The target was a MerR family transcriptional regulator from Dyadobacter.

Target sequence: MENDQLIAIEVFCTNYNVEYAFVESLQEHDLIDTVIVDNTRFLQIPQLHRIERIIRLHHDLDINLEGIEAIQSLLGRIEHLDREIASLRNRLRFYETGL

Starting minibinder sequence: MSEDYENIELSESTKEALEDLLRVFKALLGTKEEDIPSDEEIEEFVKKAFIKFGPFFNPNKAEWWVPALIQFLKEKRQ

Predicted starting complex, target first:
Amino acid sequence: MENDQLIAIEVFCTNYNVEYAFVESLQEHDLIDTVIVDNTRFLQIPQLHRIERIIRLHHDLDINLEGIEAIQSLLGRIEHLDREIASLRNRLRFYETGL
Amino acid sequence: MSEDYENIELSESTKEALEDLLRVFKALLGTKEEDIPSDEEIEEFVKKAFIKFGPFFNPNKAEWWVPALIQFLKEKRQ
Repeated sequence: MENDQLIAIEVFCTNYNVEYAFVESLQEHDLIDTVIVDNTRFLQIPQLHRIERIIRLHHDLDINLEGIEAIQSLLGRIEHLDREIASLRNRLRFYETGL
Repeated sequence: MSEDYENIELSESTKEALEDLLRVFKALLGTKEEDIPSDEEIEEFVKKAFIKFGPFFNPNKAEWWVPALIQFLKEKRQ
């Protein structure tokens, strides 16, 4: 994971019109991961959808960081279970066609 | 039942946040996605969610997301 795709936090904040301090608080609560390159912090582009979700939950619904932690954990578990169900359904479909 | 909250305008950003919240509430309350059909069932579901999740909202703002979620669910049904 050396440098698949990175975006500087300052660039992200400008594009999403959010405070740098808010993004720092997310990192301090282990809600997002950052990478440091040459003393500059970067966000990982695969995590942007997660960060966007956090911003919507906090800004639009006024959910505190503890609630965001709970929601993110539960959504991650739901998404994992959904992928597992899809995999099992694909296996069943092969039985219907593998005669 | 009062319809005071039916005319809340919801931005696309807010709708996405409500969808994520709804997925969590359905999972925790044991409700399947297709199991919320009537106005009375919507309100009961949201009240149960409010009791369980109220502490995760800022105290003065919990009253806002309840009517927003009710409105969102009614719009999805239609």

All structures were predicted, and every binding outcome was inferred from them rather than measured.

## Mutant 1: Leu18→Val

Leu18, in the binder's second helix, rested against target Leu61. With valine in its place, computed binding went down, so the starting design remained the template, the best design so far. Val18 hardly reached Leu61, suggesting that it was too short for this hydrophobic contact.

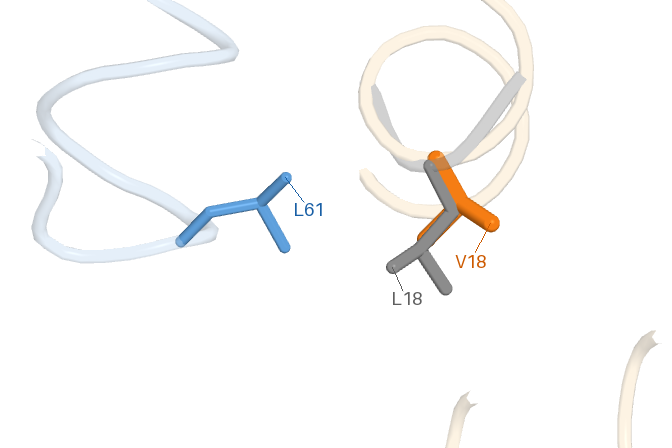
Leu18→Val beside target Leu61, with the old side chain in gray, the new one in orange and the target in blue. In every panel, a dashed line is a polar contact in that particular model; the discussion ignores those that don't recur across predictions.

## Mutant 2: Ser13→Thr and Lys61→Arg

Binder Ser13 in helix 2 hydrogen-bonded to target Asp60, and binder Lys61 in helix 4 lay against target Asp62. Together the mutations sent computed binding far down. The mutant could not be placed reliably on the target, leaving no contacts to explain why two conservative changes cost so much.

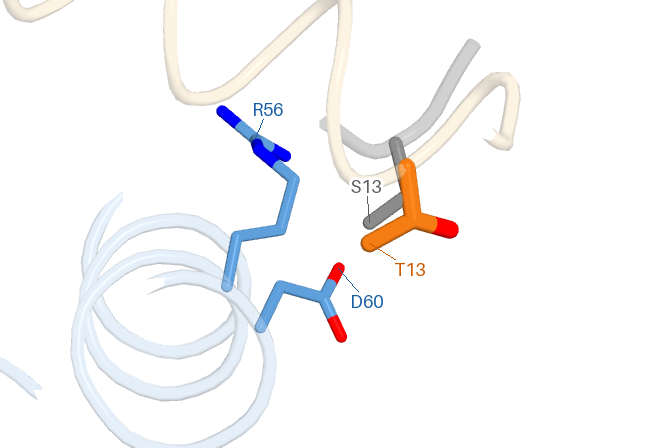
Ser13→Thr with target Arg56 and Asp60.

## Mutant 3: Arg23→Phe

Arg23, on binder helix 2, touched target Leu75 and formed salt bridges with Glu79 and Asp82. Computed binding fell when it became phenylalanine. The ring met target Leu75 and Ile78, but this apparently did not repay the loss of charge pairing with the acidic patch.

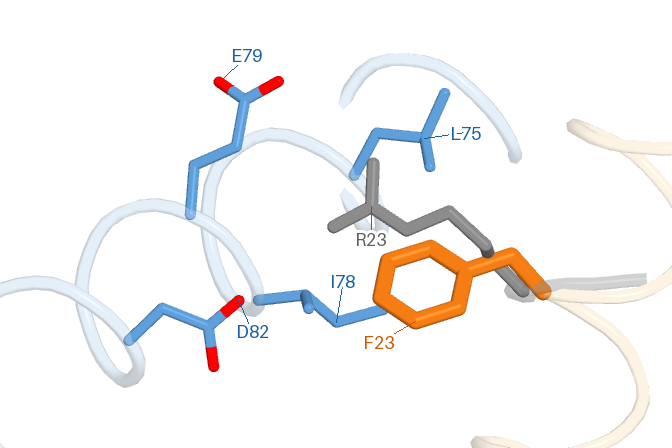
Arg23→Phe among target Leu75, Ile78, Glu79 and Asp82.

## Mutant 4: Ser13→Thr and Ala17→Ser

In binder helix 2, Ser13 bonded to target Asp60, while Ala17 nestled against target Arg56, Leu57 and Leu61. This pair of mutations lowered computed binding. Thr13 kept its hydrogen bond, although neighbouring Thr14 lost one to Asp60. Ser17 gained a bond to Arg56 but left Leu57. A hydroxyl may suit that partly nonpolar site poorly, though neither mutation was tested alone.

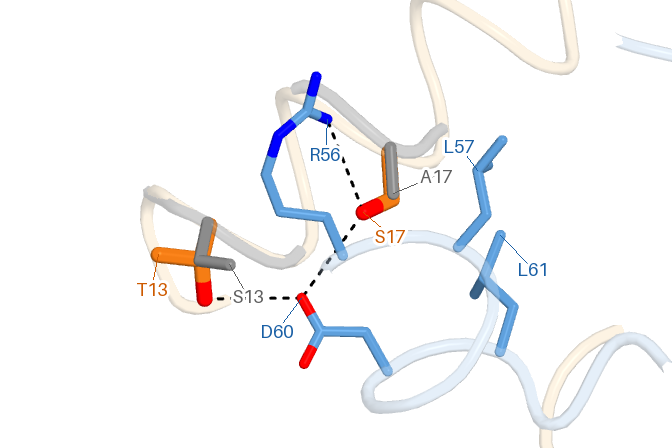
Ala17→Ser and Ser13→Thr with target Arg56, Leu57, Asp60 and Leu61.

## Mutant 5: Pro37→Ser and Trp64→Tyr

Pro37 lay in a binder loop without steady target contact, and Trp64 in helix 4 leaned on target Leu61. Computed binding went up, and both mutations entered the template. Ser37 made no lasting contact either, and Tyr64 only grazed target Asp60 and Leu61, so the contacts did not explain the gain.

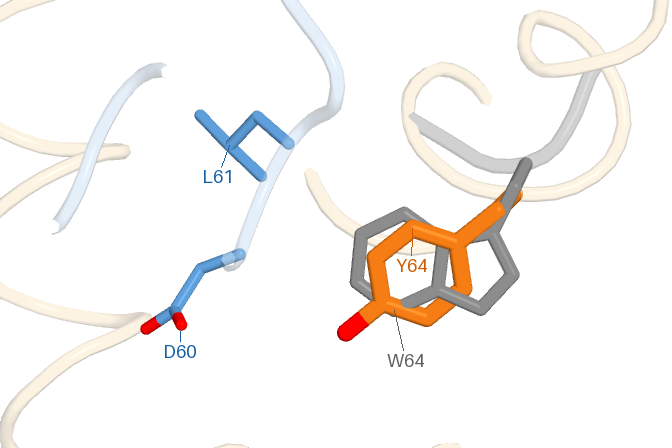
Trp64→Tyr near target Asp60 and Leu61.

## Mutant 6: Leu21→Arg and Leu28→Arg

On the template's second helix, Leu21 lightly touched target Leu61, Ile63 and Ile71, and Leu28 met target Leu74. With two arginines, computed binding dropped steeply, and no reliable complex was predicted. Both positions faced hydrophobic surface, where burying a charge would probably be costly.

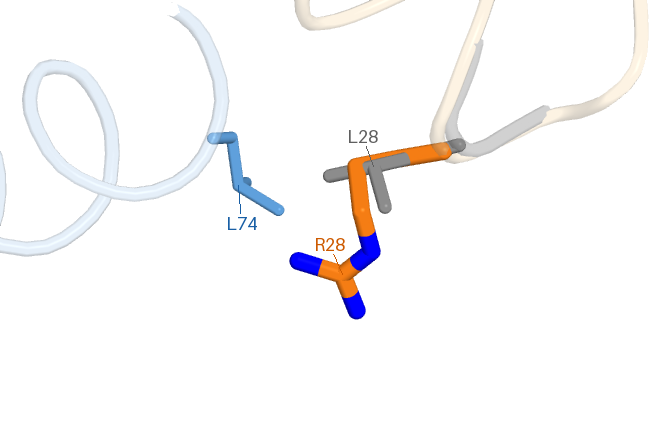
Leu28→Arg beside target Leu74, with the mutant laid onto the template's pose.

## Mutant 7: Leu18→Ile, Leu21→Arg and Val24→Ile

All three positions lay on binder helix 2. Leu18 contacted target Leu61, Leu21 brushed target Leu61, Ile63 and Ile71, and Val24 sat against target Ile71, Leu74 and Leu75. Computed binding went far down, and the binder's placement was again uncertain. Arg21, shared with the previous mutant, was the likeliest cause, though the isoleucines could have contributed.

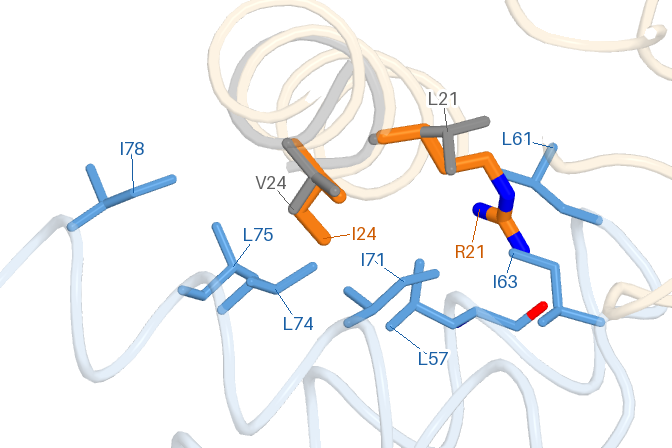
Val24→Ile and Leu21→Arg superimposed on the template's pose, near target Leu61, Ile63, Ile71, Leu74 and Leu75.

## Mutant 8: Phe57→Ile

Phe57, in the loop after binder helix 3, pressed against target Ile63. Isoleucine left computed binding about level and was not adopted. It only skimmed target Leu61 through Asn64, but binder Phe53 picked up contacts with target Ile63 and Gly67, perhaps compensating for the missing ring.

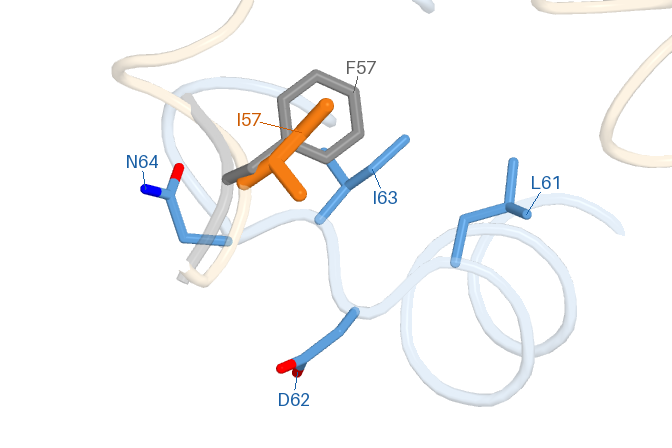
Phe57→Ile alongside target Leu61, Asp62, Ile63 and Asn64.

## Mutant 9: Leu18→Trp

Binder Leu18, still in contact with target Leu61, became tryptophan. Computed binding declined. Trp18 reached Leu61, but binder Ala17 lost target Leu57, and binder Asn58 lost a hydrogen bond to the backbone of target Asp62. Taken with the valine result, this suggested a site sized for leucine, where extra bulk disturbed other contacts.

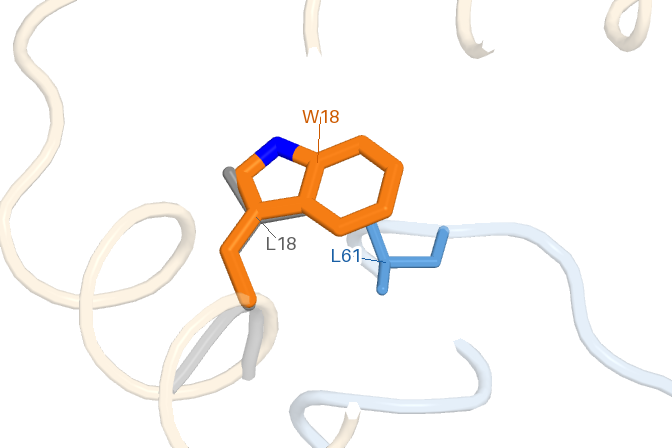
Leu18→Trp next to target Leu61.

## Mutant 10: Leu21→Ile

Leu21 in binder helix 2 made only glancing contact with target Leu61, Ile63 and Ile71. Changing it to isoleucine raised computed binding, and this mutant became the template. Ile21 settled against target Leu61, as did binder Phe57. Branching closer to the backbone probably improved the fit while keeping the position nonpolar.

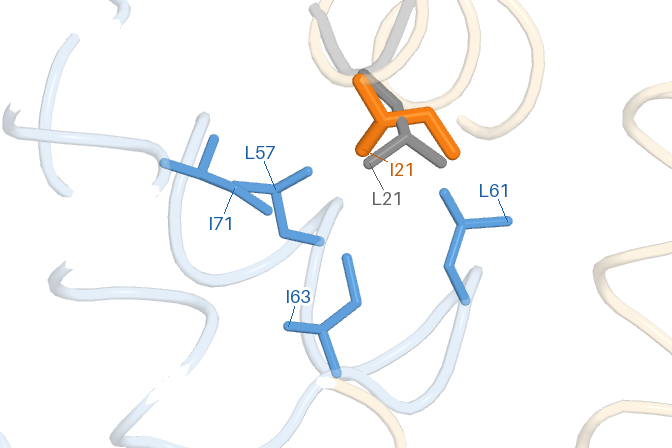
Leu21→Ile among target Leu57, Leu61, Ile63 and Ile71.

## Mutant 11: Thr31→Val, Asp35→Glu and Lys61→Ser

Binder loop residues Thr31 and Asp35 had no persistent target contacts, whereas Lys61 in helix 4 touched target Asp62 and by now formed a salt bridge with it. Computed binding rose, and all three mutations were carried forward. Ser61 still touched Asp62, and the loop positions remained off the interface. Binder Phe56 gained contact with target Ile71, and binder Asn58 with target Asn64. The salt bridge thus seemed dispensable, but no single mutation could be credited.

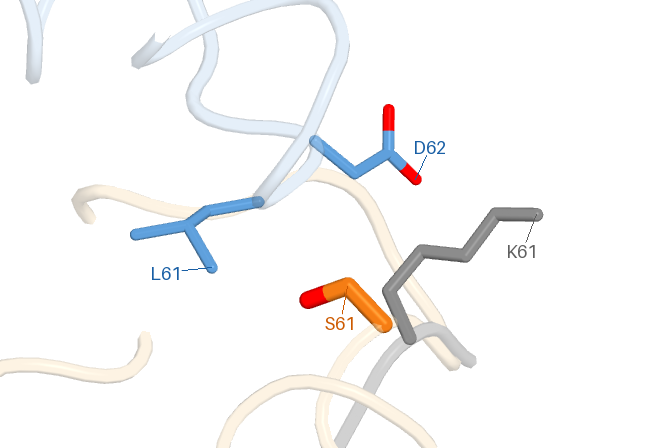
Lys61→Ser with target Leu61 and Asp62.

## Mutant 12: Lys48→Arg and Phe57→Val

Lys48 in binder helix 3 had no steady partner on the target. Loop residue Phe57 covered target Leu61 and Ile63 and made a backbone hydrogen bond to Asn64. The result was a large fall in computed binding. Arg48 stayed off the interface, while Val57 scarcely met target Leu61 through Asn64, making lost hydrophobic packing a plausible cause.

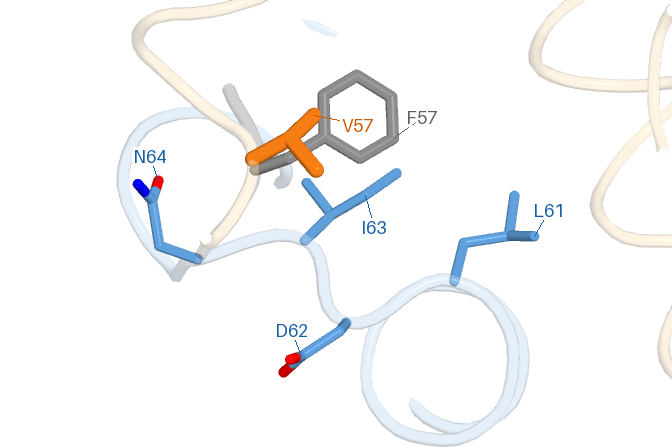
Phe57→Val beside target Leu61, Asp62, Ile63 and Asn64.

## Mutant 13: Ile21→Met and Phe57→Val

Binder Ile21 and Phe57 converged on target Leu61. When both were replaced, computed binding went down sharply. Met21 lay instead against target Leu57, Ile63 and Ile71, and Val57 made only faint contacts. Methionine's wider reach apparently could not make up for the loss of the ring.

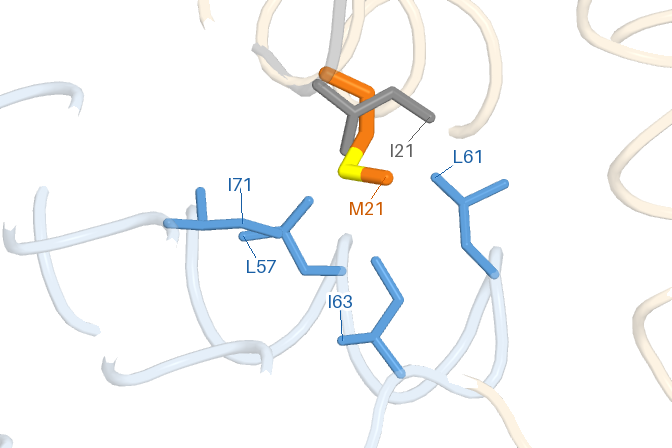
Ile21→Met among target Leu57, Leu61, Ile63 and Ile71.

## Mutant 14: Glu6→Lys, Leu28→Glu and Phe57→Val

Glu6 in binder helix 1 made no stable target contact, Leu28 in helix 2 met target Leu74, and binder Phe57 rested on target Leu61 and Ile63. Computed binding fell far below the template's. Lys6 remained uninvolved, Glu28 still touched Leu74, and Val57 again made little contact. Valine was the recurring suspect, though a charge beside Leu74 may have added to the cost.

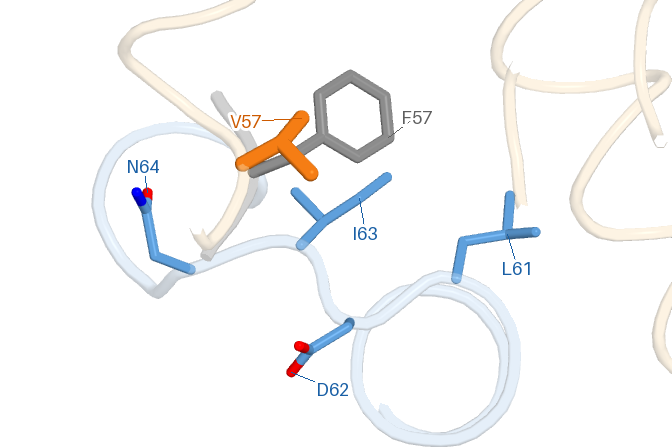
Phe57→Val facing target Leu61 through Asn64.

## Mutant 15: Arg23→Lys, Phe56→Tyr and Phe57→Ile

Binder Arg23 touched target Leu75 and paired with Glu79 and Asp82, close to the like charge of target Arg53. Phe56 in helix 3 bonded through its backbone to target Asn64 and covered Gly67, Ala70 and Ile71, while binder Phe57 met target Leu61 and Ile63.

Computed binding went down. Lys23 kept Leu75 but neither salt bridge, Tyr56 kept its backbone bonds but shifted from Ala70 and Ile71 toward target Asn64 and Glu66, and Ile57 only brushed target Asp62 and Ile63. Lost charge pairing and poorer nonpolar packing could each have contributed.

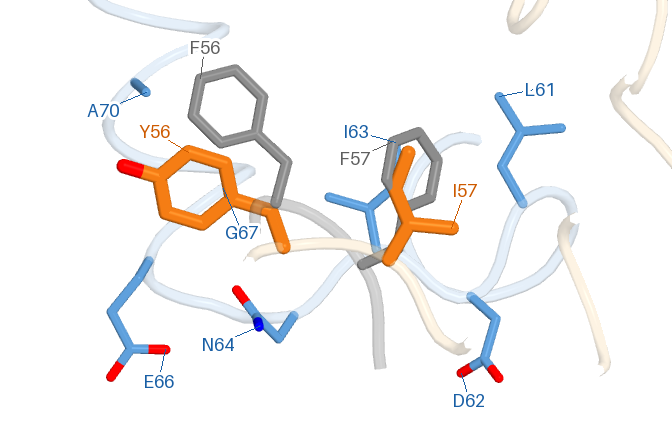
Phe56→Tyr and Phe57→Ile with target Leu61 through Asn64, Glu66, Gly67 and Ala70.

## Mutant 16: Ala27→Ser, Pro55→Gly and Phe57→Val

In the binder, Ala27 of helix 2 touched target Ile78, Pro55 of helix 3 bonded through its backbone to target Asn64, and Phe57 lay on target Leu61 and Ile63. A steep drop in computed binding followed. Ser27 and Gly55 preserved their contacts, whereas Val57 hardly engaged.

Every Val57 mutant fell heavily and lost the packing of binder Thr14 against target Asp60, implicating valine, although it was never tested alone. Isoleucine had been tolerated in an earlier template with similarly faint contacts, so lost packing at position 57 was at most a partial explanation.

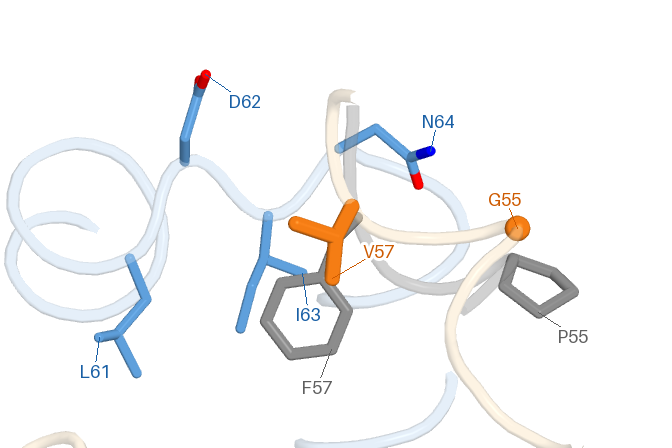
Phe57→Val and Pro55→Gly near target Leu61, Asp62, Ile63 and Asn64.

## The final design and what the predictions favored

Mutant 11 was the best design overall, with computed binding far above that of the start and a confidently predicted interface. It carried Leu21→Ile, Thr31→Val, Asp35→Glu, Pro37→Ser, Lys61→Ser and Trp64→Tyr.

Final sequence: MSEDYENIELSESTKEALEDILRVFKALLGVKEEEISSDEEIEEFVKKAFIKFGPFFNPNSAEYWVPALIQFLKEKRQ

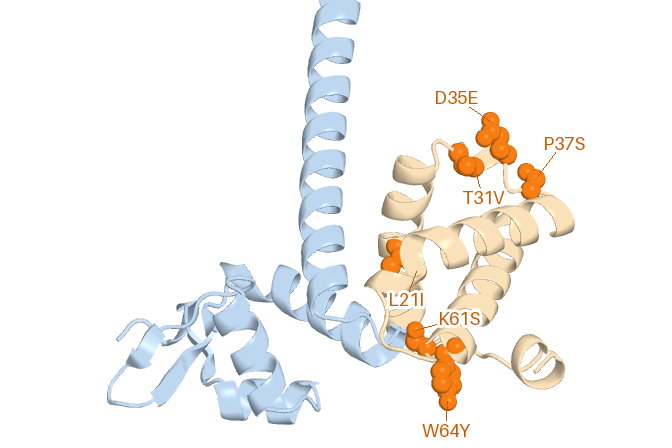
The final complex, with the target in pale blue, the binder in pale orange and side chains that differ from the start as orange spheres.

The predictions favored closely fitted nonpolar side chains around target Leu61 and Ile63: a small alanine at binder position 17, leucine at 18, isoleucine at 21 and phenylalanine at 57. Binder Val24, Ala27, Leu28 and Phe56 extended this surface along the target helix from Gly67 to Ile78, though none was varied alone. Around it, binder Arg23 paired with target Glu79 and Asp82, binder Ser13 and Thr14 hydrogen-bonded to target Asp60, and the backbone of binder residues 55 to 58 bonded to target Asp62 and Asn64.

The predictions disfavored a smaller or much larger residue at position 18 and the loss of arginine at 23. On the evidence of combined mutations, they also argued against valine at 57, added hydroxyls at 17 and 56, and charges facing the hydrophobic surface, especially at position 21.